Student: One aspartate stands out on this target, a charged side chain on a helix amid aromatic neighbours. The protein is a DUF6876 domain-containing protein from Chryseobacterium sp.

Target sequence: MKNPGISANEFYNHLSGTEQYYTYFFGFVFTDGVKIIAEEEQCFWLIDCIVSYQLSEKFRQEEFQVWKLERVKETQFRLTATDGNNKVLATQDIPFSDFFFNEFTIWKEGNVLLLPIEH

Starting nanobody: QVQLQESGGGLVQAGGSLKLSCTASGLTPSVRMLGWFRQIARKKREFVASIILSTGFINYLDSVKGRFIISRDDAKNTLYLQMNSLKPEDTAVYYCAAFVYLDYGDVFLYEDYWGQGTQVTVSS

Predicted starting complex, target first:
Amino acid sequence: MKNPGISANEFYNHLSGTEQYYTYFFGFVFTDGVKIIAEEEQCFWLIDCIVSYQLSEKFRQEEFQVWKLERVKETQFRLTATDGNNKVLATQDIPFSDFFFNEFTIWKEGNVLLLPIEH
Amino acid sequence: QVQLQESGGGLVQAGGSLKLSCTASGLTPSVRMLGWFRQIARKKREFVASIILSTGFINYLDSVKGRFIISRDDAKNTLYLQMNSLKPEDTAVYYCAAFVYLDYGDVFLYEDYWGQGTQVTVSS
Repeated sequence: MKNPGISANEFYNHLSGTEQYYTYFFGFVFTDGVKIIAEEEQCFWLIDCIVSYQLSEKFRQEEFQVWKLERVKETQFRLTATDGNNKVLATQDIPFSDFFFNEFTIWKEGNVLLLPIEH
Repeated sequence: QVQLQESGGGLVQAGGSLKLSCTASGLTPSVRMLGWFRQIARKKREFVASIILSTGFINYLDSVKGRFIISRDDAKNTLYLQMNSLKPEDTAVYYCAAFVYLDYGDVFLYEDYWGQGTQVTVSS
């Protein structure tokens, strides 16, 4: 049974590798794990948000990015991008989402969006 | 078959304002993002502003933040770009774009649609 007290990454920890890559906007691809979670949790809007930031050259040139969605309270979330070394690249308040889990982390590595466990 | 038509471009003095409009037809729920891009002469087309349709989340090019405002009117299927405090370096052809993703299980399609562009010229 789903429990919002764990991260989406923990709930979907069986998605530890990818068999194919799916083409997306702006030259990006995403993995099986990203696709499955985005479909099951109805959160392609998060993928859209991440790739929209890559339209800026300062983000695009950051080869590695950690994108973390975190519940602040109830339906309010915060999306934070870092470079993996605690440098904050962006913070985006999400005033409303019905996303089920309290946390979900996606990595951007070059033009690839993937789950940390798929690395 | 998304169709986009920009309007509202023209000649304006530095410090002035213009409001661009983009009327859209054929928008479907598969449209994920709308945006404004511009092409400055002899340069690559560059991102200006975007809005994610499902959340209303907006991004801006750093150099236009605080001066440009993207918005939309769903009833009229129209995307807007309010451009304030215009500078000569904002001179460009401005394009409206729509980004579509379709996933039919065994068929994955992404498409981008572009208008014809509208010229904005900012004189010093």

Tutor: That is the target's Asp48. Numbering runs sequentially along each chain, without an antibody scheme. Every structure and outcome here is a model's prediction, with no laboratory measurement behind it. Each mutant is built on and compared with the incumbent, the best design so far.

Student: What happens when the nanobody takes F57Y in CDR2 and Y110R in CDR3?

Tutor: The mutant ranks lower. Tyr57 adds a hydrogen bond to target Tyr53 but loses Cys49. Arg110 hydrogen-bonds to the target's Tyr24 backbone but loses Thr23. The new polar contacts may not repay the lost packing.

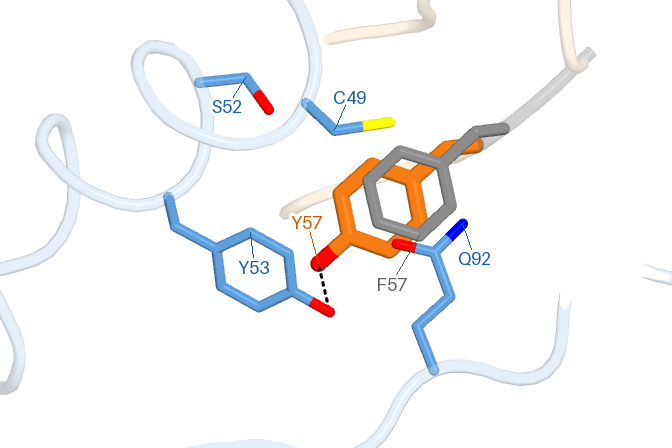
F57Y beside target Cys49, Tyr53 and Gln92, with the old side chain gray, the new one orange and target residues blue. Throughout, dashed lines are the polar contacts of just the one model drawn; a bond that most other predictions lack is treated as absent in the text.

Student: And R32K in CDR1 with F99S in CDR3?

Tutor: Predicted binding is greatly reduced. Arg32 forms a salt bridge with target Asp48 and contacts Tyr24, Phe25 and Phe44, whereas lysine only grazes Asp48 despite sharing the charge. Little Ser99 keeps target Phe25 but loses Phe26. Either loss could matter.

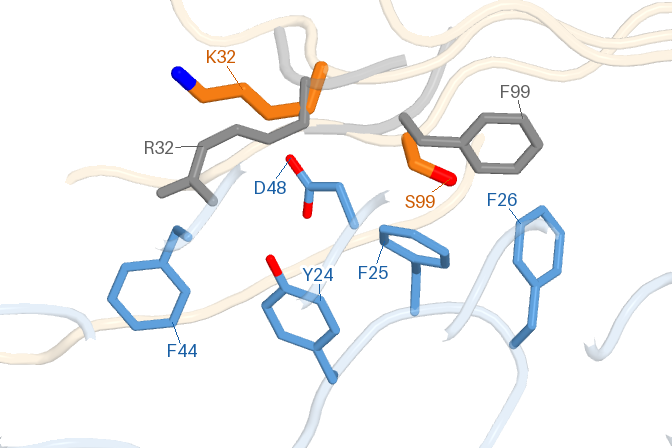
R32K and F99S with target Tyr24, Phe25, Phe26, Phe44 and Asp48.

Student: How about I52V in CDR2, plus Y110T?

Tutor: Predicted affinity increases, making this the incumbent. Val52 stays against target Asp48 but leaves Cys49, and Thr110 keeps Tyr24 and Phe25 without Thr23. The nanobody's Met33 gains target Phe25. Smaller side chains may let the loops settle, though the contacts offer no clear explanation.

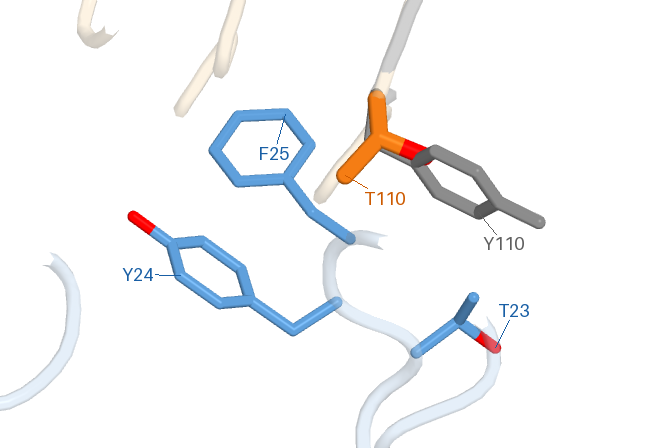
Y110T beside target Thr23, Tyr24 and Phe25.

Student: What about S50E and F57N in CDR2, with F108I in CDR3?

Tutor: That mutant is far less likely to bind, by the model. Glu50 hydrogen-bonds to target Ser52, which Ser50 only skims. Asn57 hydrogen-bonds to target Gln92 but abandons Cys49 and Tyr53, while Ile108 trades Tyr22 for Phe30. Losing hydrophobic cover on the helix is one plausible cost.

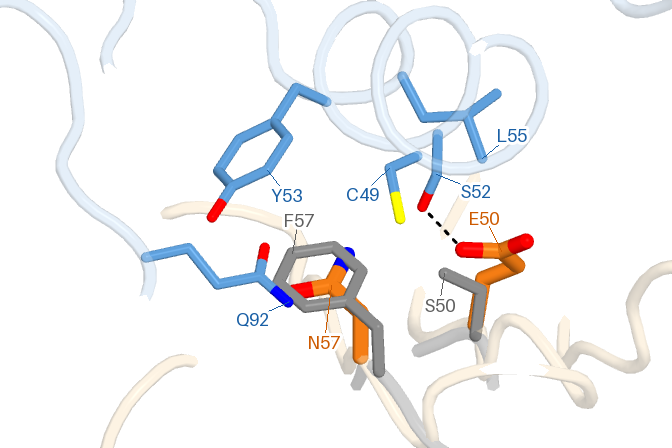
F57N and S50E with target Cys49, Ser52, Tyr53, Leu55 and Gln92.

Student: Suppose we make F57P and F99V?

Tutor: It ranks far lower. The model cannot place the nanobody reliably, so the new contacts are unknown. Both swaps remove rings that rest on the target, and proline may also distort CDR2.

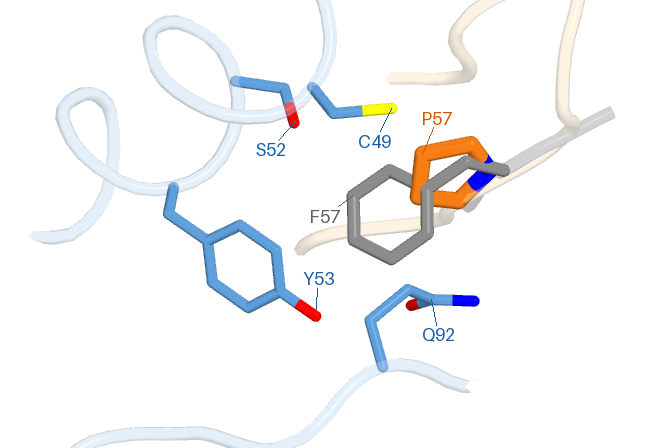
F57P with target Cys49, Ser52, Tyr53 and Gln92.

Student: What do V52L and the CDR3 swaps V100L and Y101D do?

Tutor: Predicted binding is essentially unchanged, so the incumbent stays. Leu52 reaches beyond target Asp48 to Cys49 and Ser52. Leu100, like valine, just brushes target Phe25. Asp101 gives up the tyrosine's packing against target Tyr24, Phe25 and Phe44. Gains and losses may cancel.

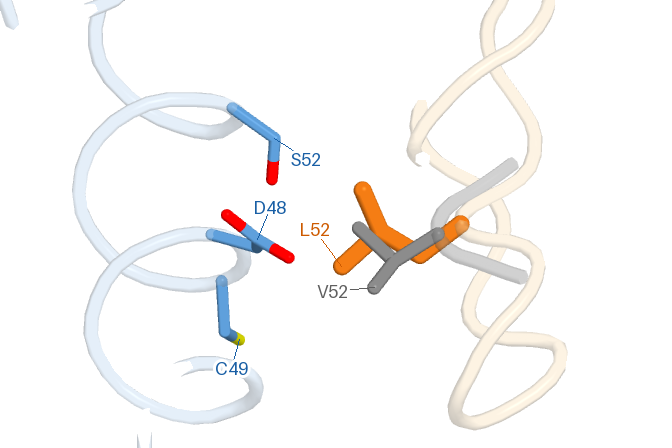
V52L beside target Asp48, Cys49 and Ser52.

Student: And N59S in CDR2 with F108W?

Tutor: Predicted affinity decreases. The shorter Ser59 loses the asparagine's hydrogen bond to the target's Ser52 backbone, a possible cause. Trp108 meets target Tyr22 and Lys35 just as phenylalanine does. A new salt bridge from nanobody Asp103 to Lys35 does not rescue the mutant.

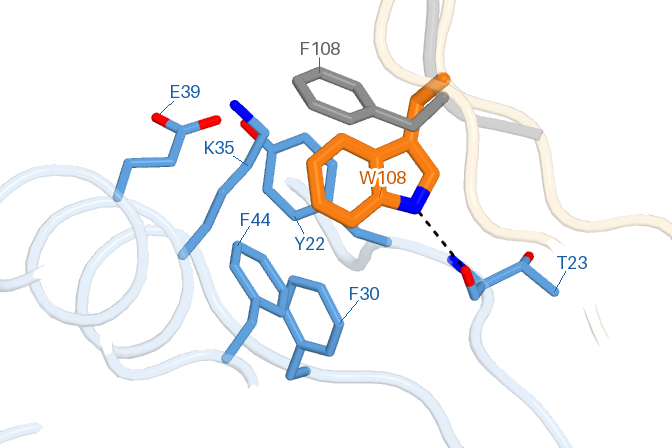
F108W among target Tyr22, Phe30, Lys35 and Phe44.

Student: How does T55L in CDR2 fare with F99L?

Tutor: The pair is predicted to be harmful. The nanobody's position 55 still meets target Trp45, and Leu99 still meets Phe25 and Phe26. Elsewhere, nanobody Met33 loses target Phe25, and framework Phe37 loses target Leu55. Perhaps leucine fits between the target's rings less well than a flat phenylalanine.

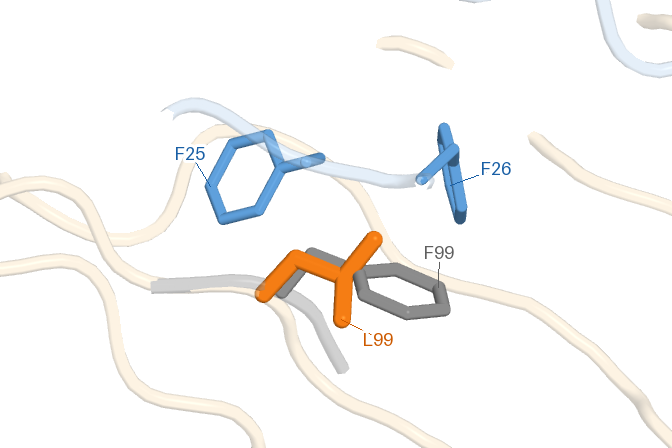
F99L beside target Phe25 and Phe26.

Student: What about Y101M, Y104E and T110V, all in CDR3?

Tutor: This mutant ranks higher and becomes the incumbent. Met101 keeps target Tyr24 and Phe44, though not Phe25. Val110 matches threonine's contacts with target Tyr24 and Phe25, and lacking a hydroxyl may suit those rings. Position 104 makes no lasting contact either way. Nanobody Asp103 also gains a salt bridge to target Lys35, so the credit is uncertain.

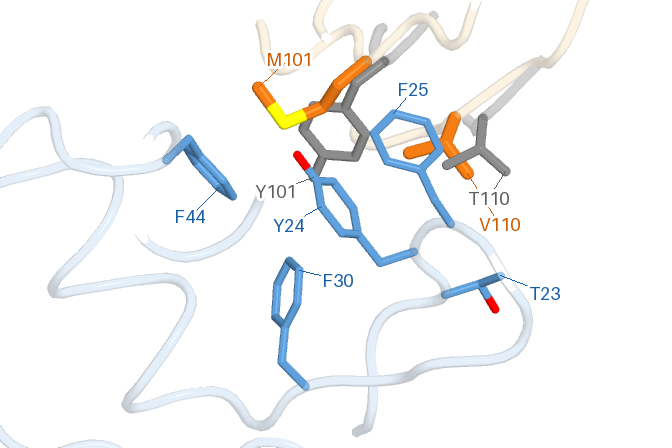
Y101M and T110V with target Thr23, Tyr24, Phe25, Phe30 and Phe44.

Student: And R32E together with M101Y?

Tutor: Predicted binding is reduced. Glu32 still touches target Phe25 and Asp48, but the salt bridge gives way to neighbouring negative charges. Tyr101 regains target Phe25. Repulsion is the likely culprit, although undoing the methionine could contribute.

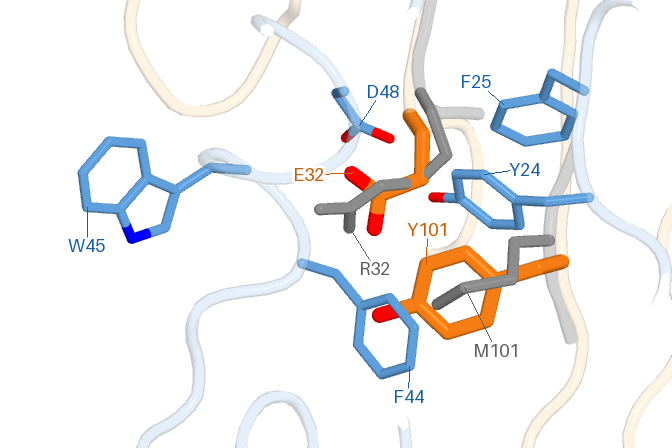
R32E and M101Y with target Tyr24, Phe25, Phe44, Trp45 and Asp48.

Student: What comes of S54A in CDR2, with D103I and F108V?

Tutor: They are predicted to be harmless, but the incumbent stays. Position 54 remains at the edge of target Trp45. Ile103 lies against target Lys35, Glu39 and Phe44, giving up the Lys35 salt bridge but removing a negative charge near Glu39. Val108 loses target Tyr24 and Phe44. These changes may offset one another.

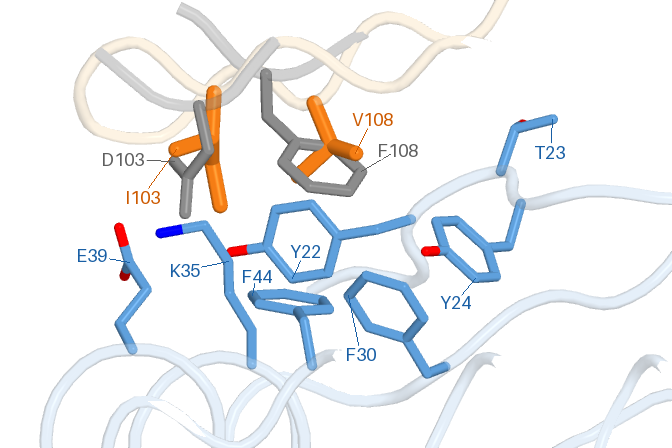
F108V and D103I with target Tyr22, Tyr24, Phe30, Lys35, Glu39 and Phe44.

Student: How about R32I, F99L and V110I?

Tutor: Predicted affinity decreases sharply, and no dependable binding position emerges. Isoleucine cannot replace the arginine's salt bridge to target Asp48, and all these swaps alter residues touching target Phe25. That may unsettle the centre of the interface.

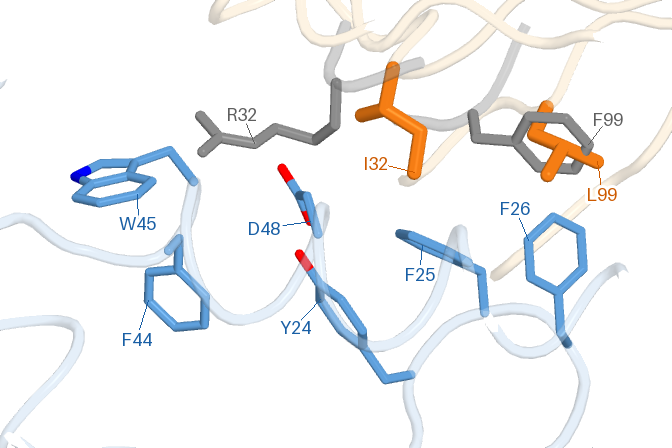
R32I and F99L with target Tyr24, Phe25, Phe26, Phe44, Trp45 and Asp48.

Student: And S50R with F99L?

Tutor: It ranks much lower. Leu99 retains target Phe25 and Phe26. Arg50 hydrogen-bonds to target Ser52, while nanobody Asn59 loses its bond to that serine's backbone and Asp103 loses its salt bridge to target Lys35. A long, charged residue may crowd the space that Ser50 leaves.

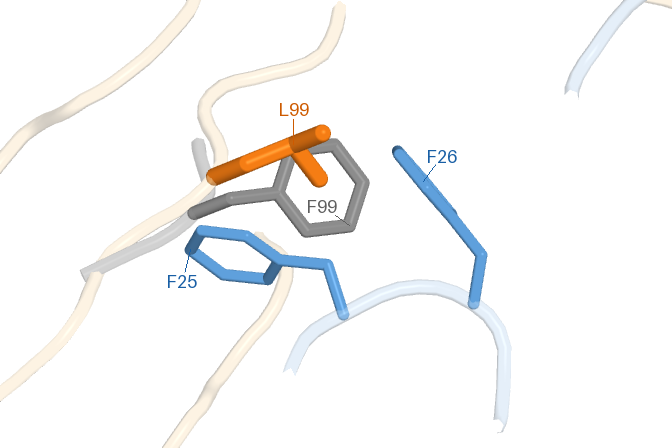
F99L against target Phe25 and Phe26.

Student: What happens with M33I in CDR1, plus T55V and F57L?

Tutor: The mutant is more likely to bind, by the model, and takes over as incumbent. Ile33 preserves the methionine's contacts with target Phe25, Phe26 and Asp48. Val55 keeps target Trp45 but leaves Cys49, which Leu57 picks up alongside Tyr53 and Gln92. Compact nonpolar side chains may fit this helix better, though no swap is isolated.

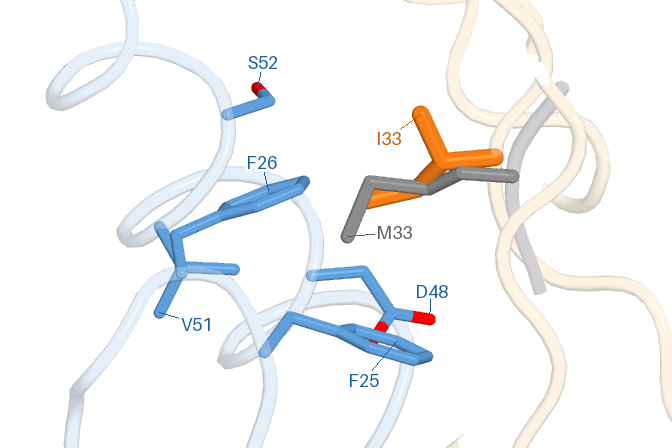
M33I among target Phe25, Phe26, Asp48, Val51 and Ser52.

Student: And V52T with L57W?

Tutor: Predicted binding is reduced. Trp57 keeps the leucine's partners and adds a hydrogen bond to target Gln92. Thr52 loses target Cys49, which valine touches in the incumbent. A hydroxyl near target Asp48 and Cys49, or the tryptophan's bulk, might fit poorly.

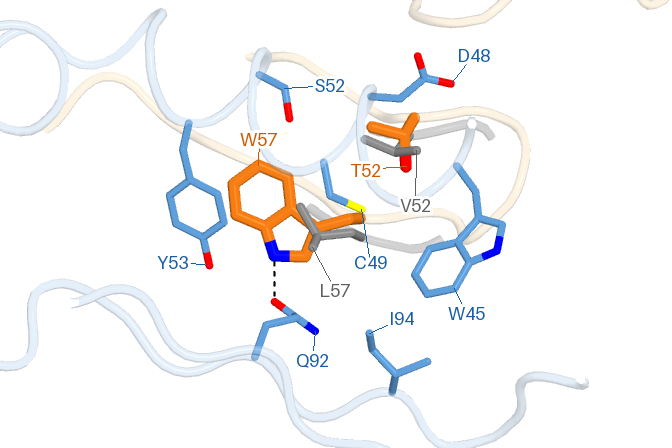
L57W and V52T with target Trp45, Asp48, Cys49, Ser52, Tyr53 and Gln92.

Student: What about V52P, N59T and F99Y?

Tutor: That combination ranks lower. Pro52 drops away from target Asp48 and Cys49. Thr59 loses the hydrogen bond to target Ser52 and the packing on Tyr53. Tyr99 preserves the contacts with target Phe25 and Phe26, so suspicion falls mainly on the CDR2 swaps.

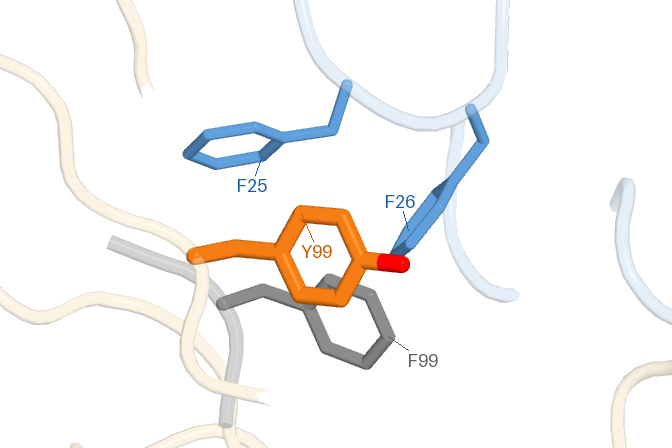
F99Y beside target Phe25 and Phe26.

Student: Which design comes out best overall?

Tutor: The one carrying M33I, I52V, T55V, F57L, Y101M, Y104E and Y110V relative to the start. It ranks far higher than the starting nanobody, with a confidently predicted interface.

Final nanobody: QVQLQESGGGLVQAGGSLKLSCTASGLTPSVRILGWFRQIARKKREFVASIVLSVGLINYLDSVKGRFIISRDDAKNTLYLQMNSLKPEDTAVYYCAAFVMLDEGDVFLVEDYWGQGTQVTVSS

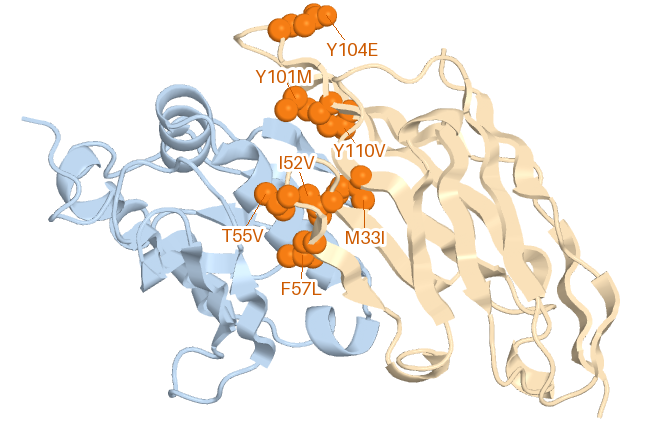
The whole final complex, with the target pale blue, the nanobody pale orange and side chains that differ from the start as orange spheres.

Student: So what does this target want from a binder?

Tutor: The predictions favor nonpolar packing around a salt bridge from nanobody Arg32 to target Asp48. The target's Tyr24, Phe25, Phe26 and Phe44 are covered by the nanobody's Ile33, Phe99, Met101 and Val110. Along the target helix from Trp45 to Tyr53, modest hydrophobic residues suit nanobody positions 52, 55 and 57, with Asn59 hydrogen-bonding to target Ser52. Nanobody positions 103 and 108 seem more negotiable.

Every mutant replacing Arg32, Phe99 or Asn59 ranks lower, as do those with long charged residues at 50 or prolines in CDR2. Since swaps always come in groups, these warnings are inferences. The predictions also argue against trading hydrophobic packing for an extra hydrogen bond.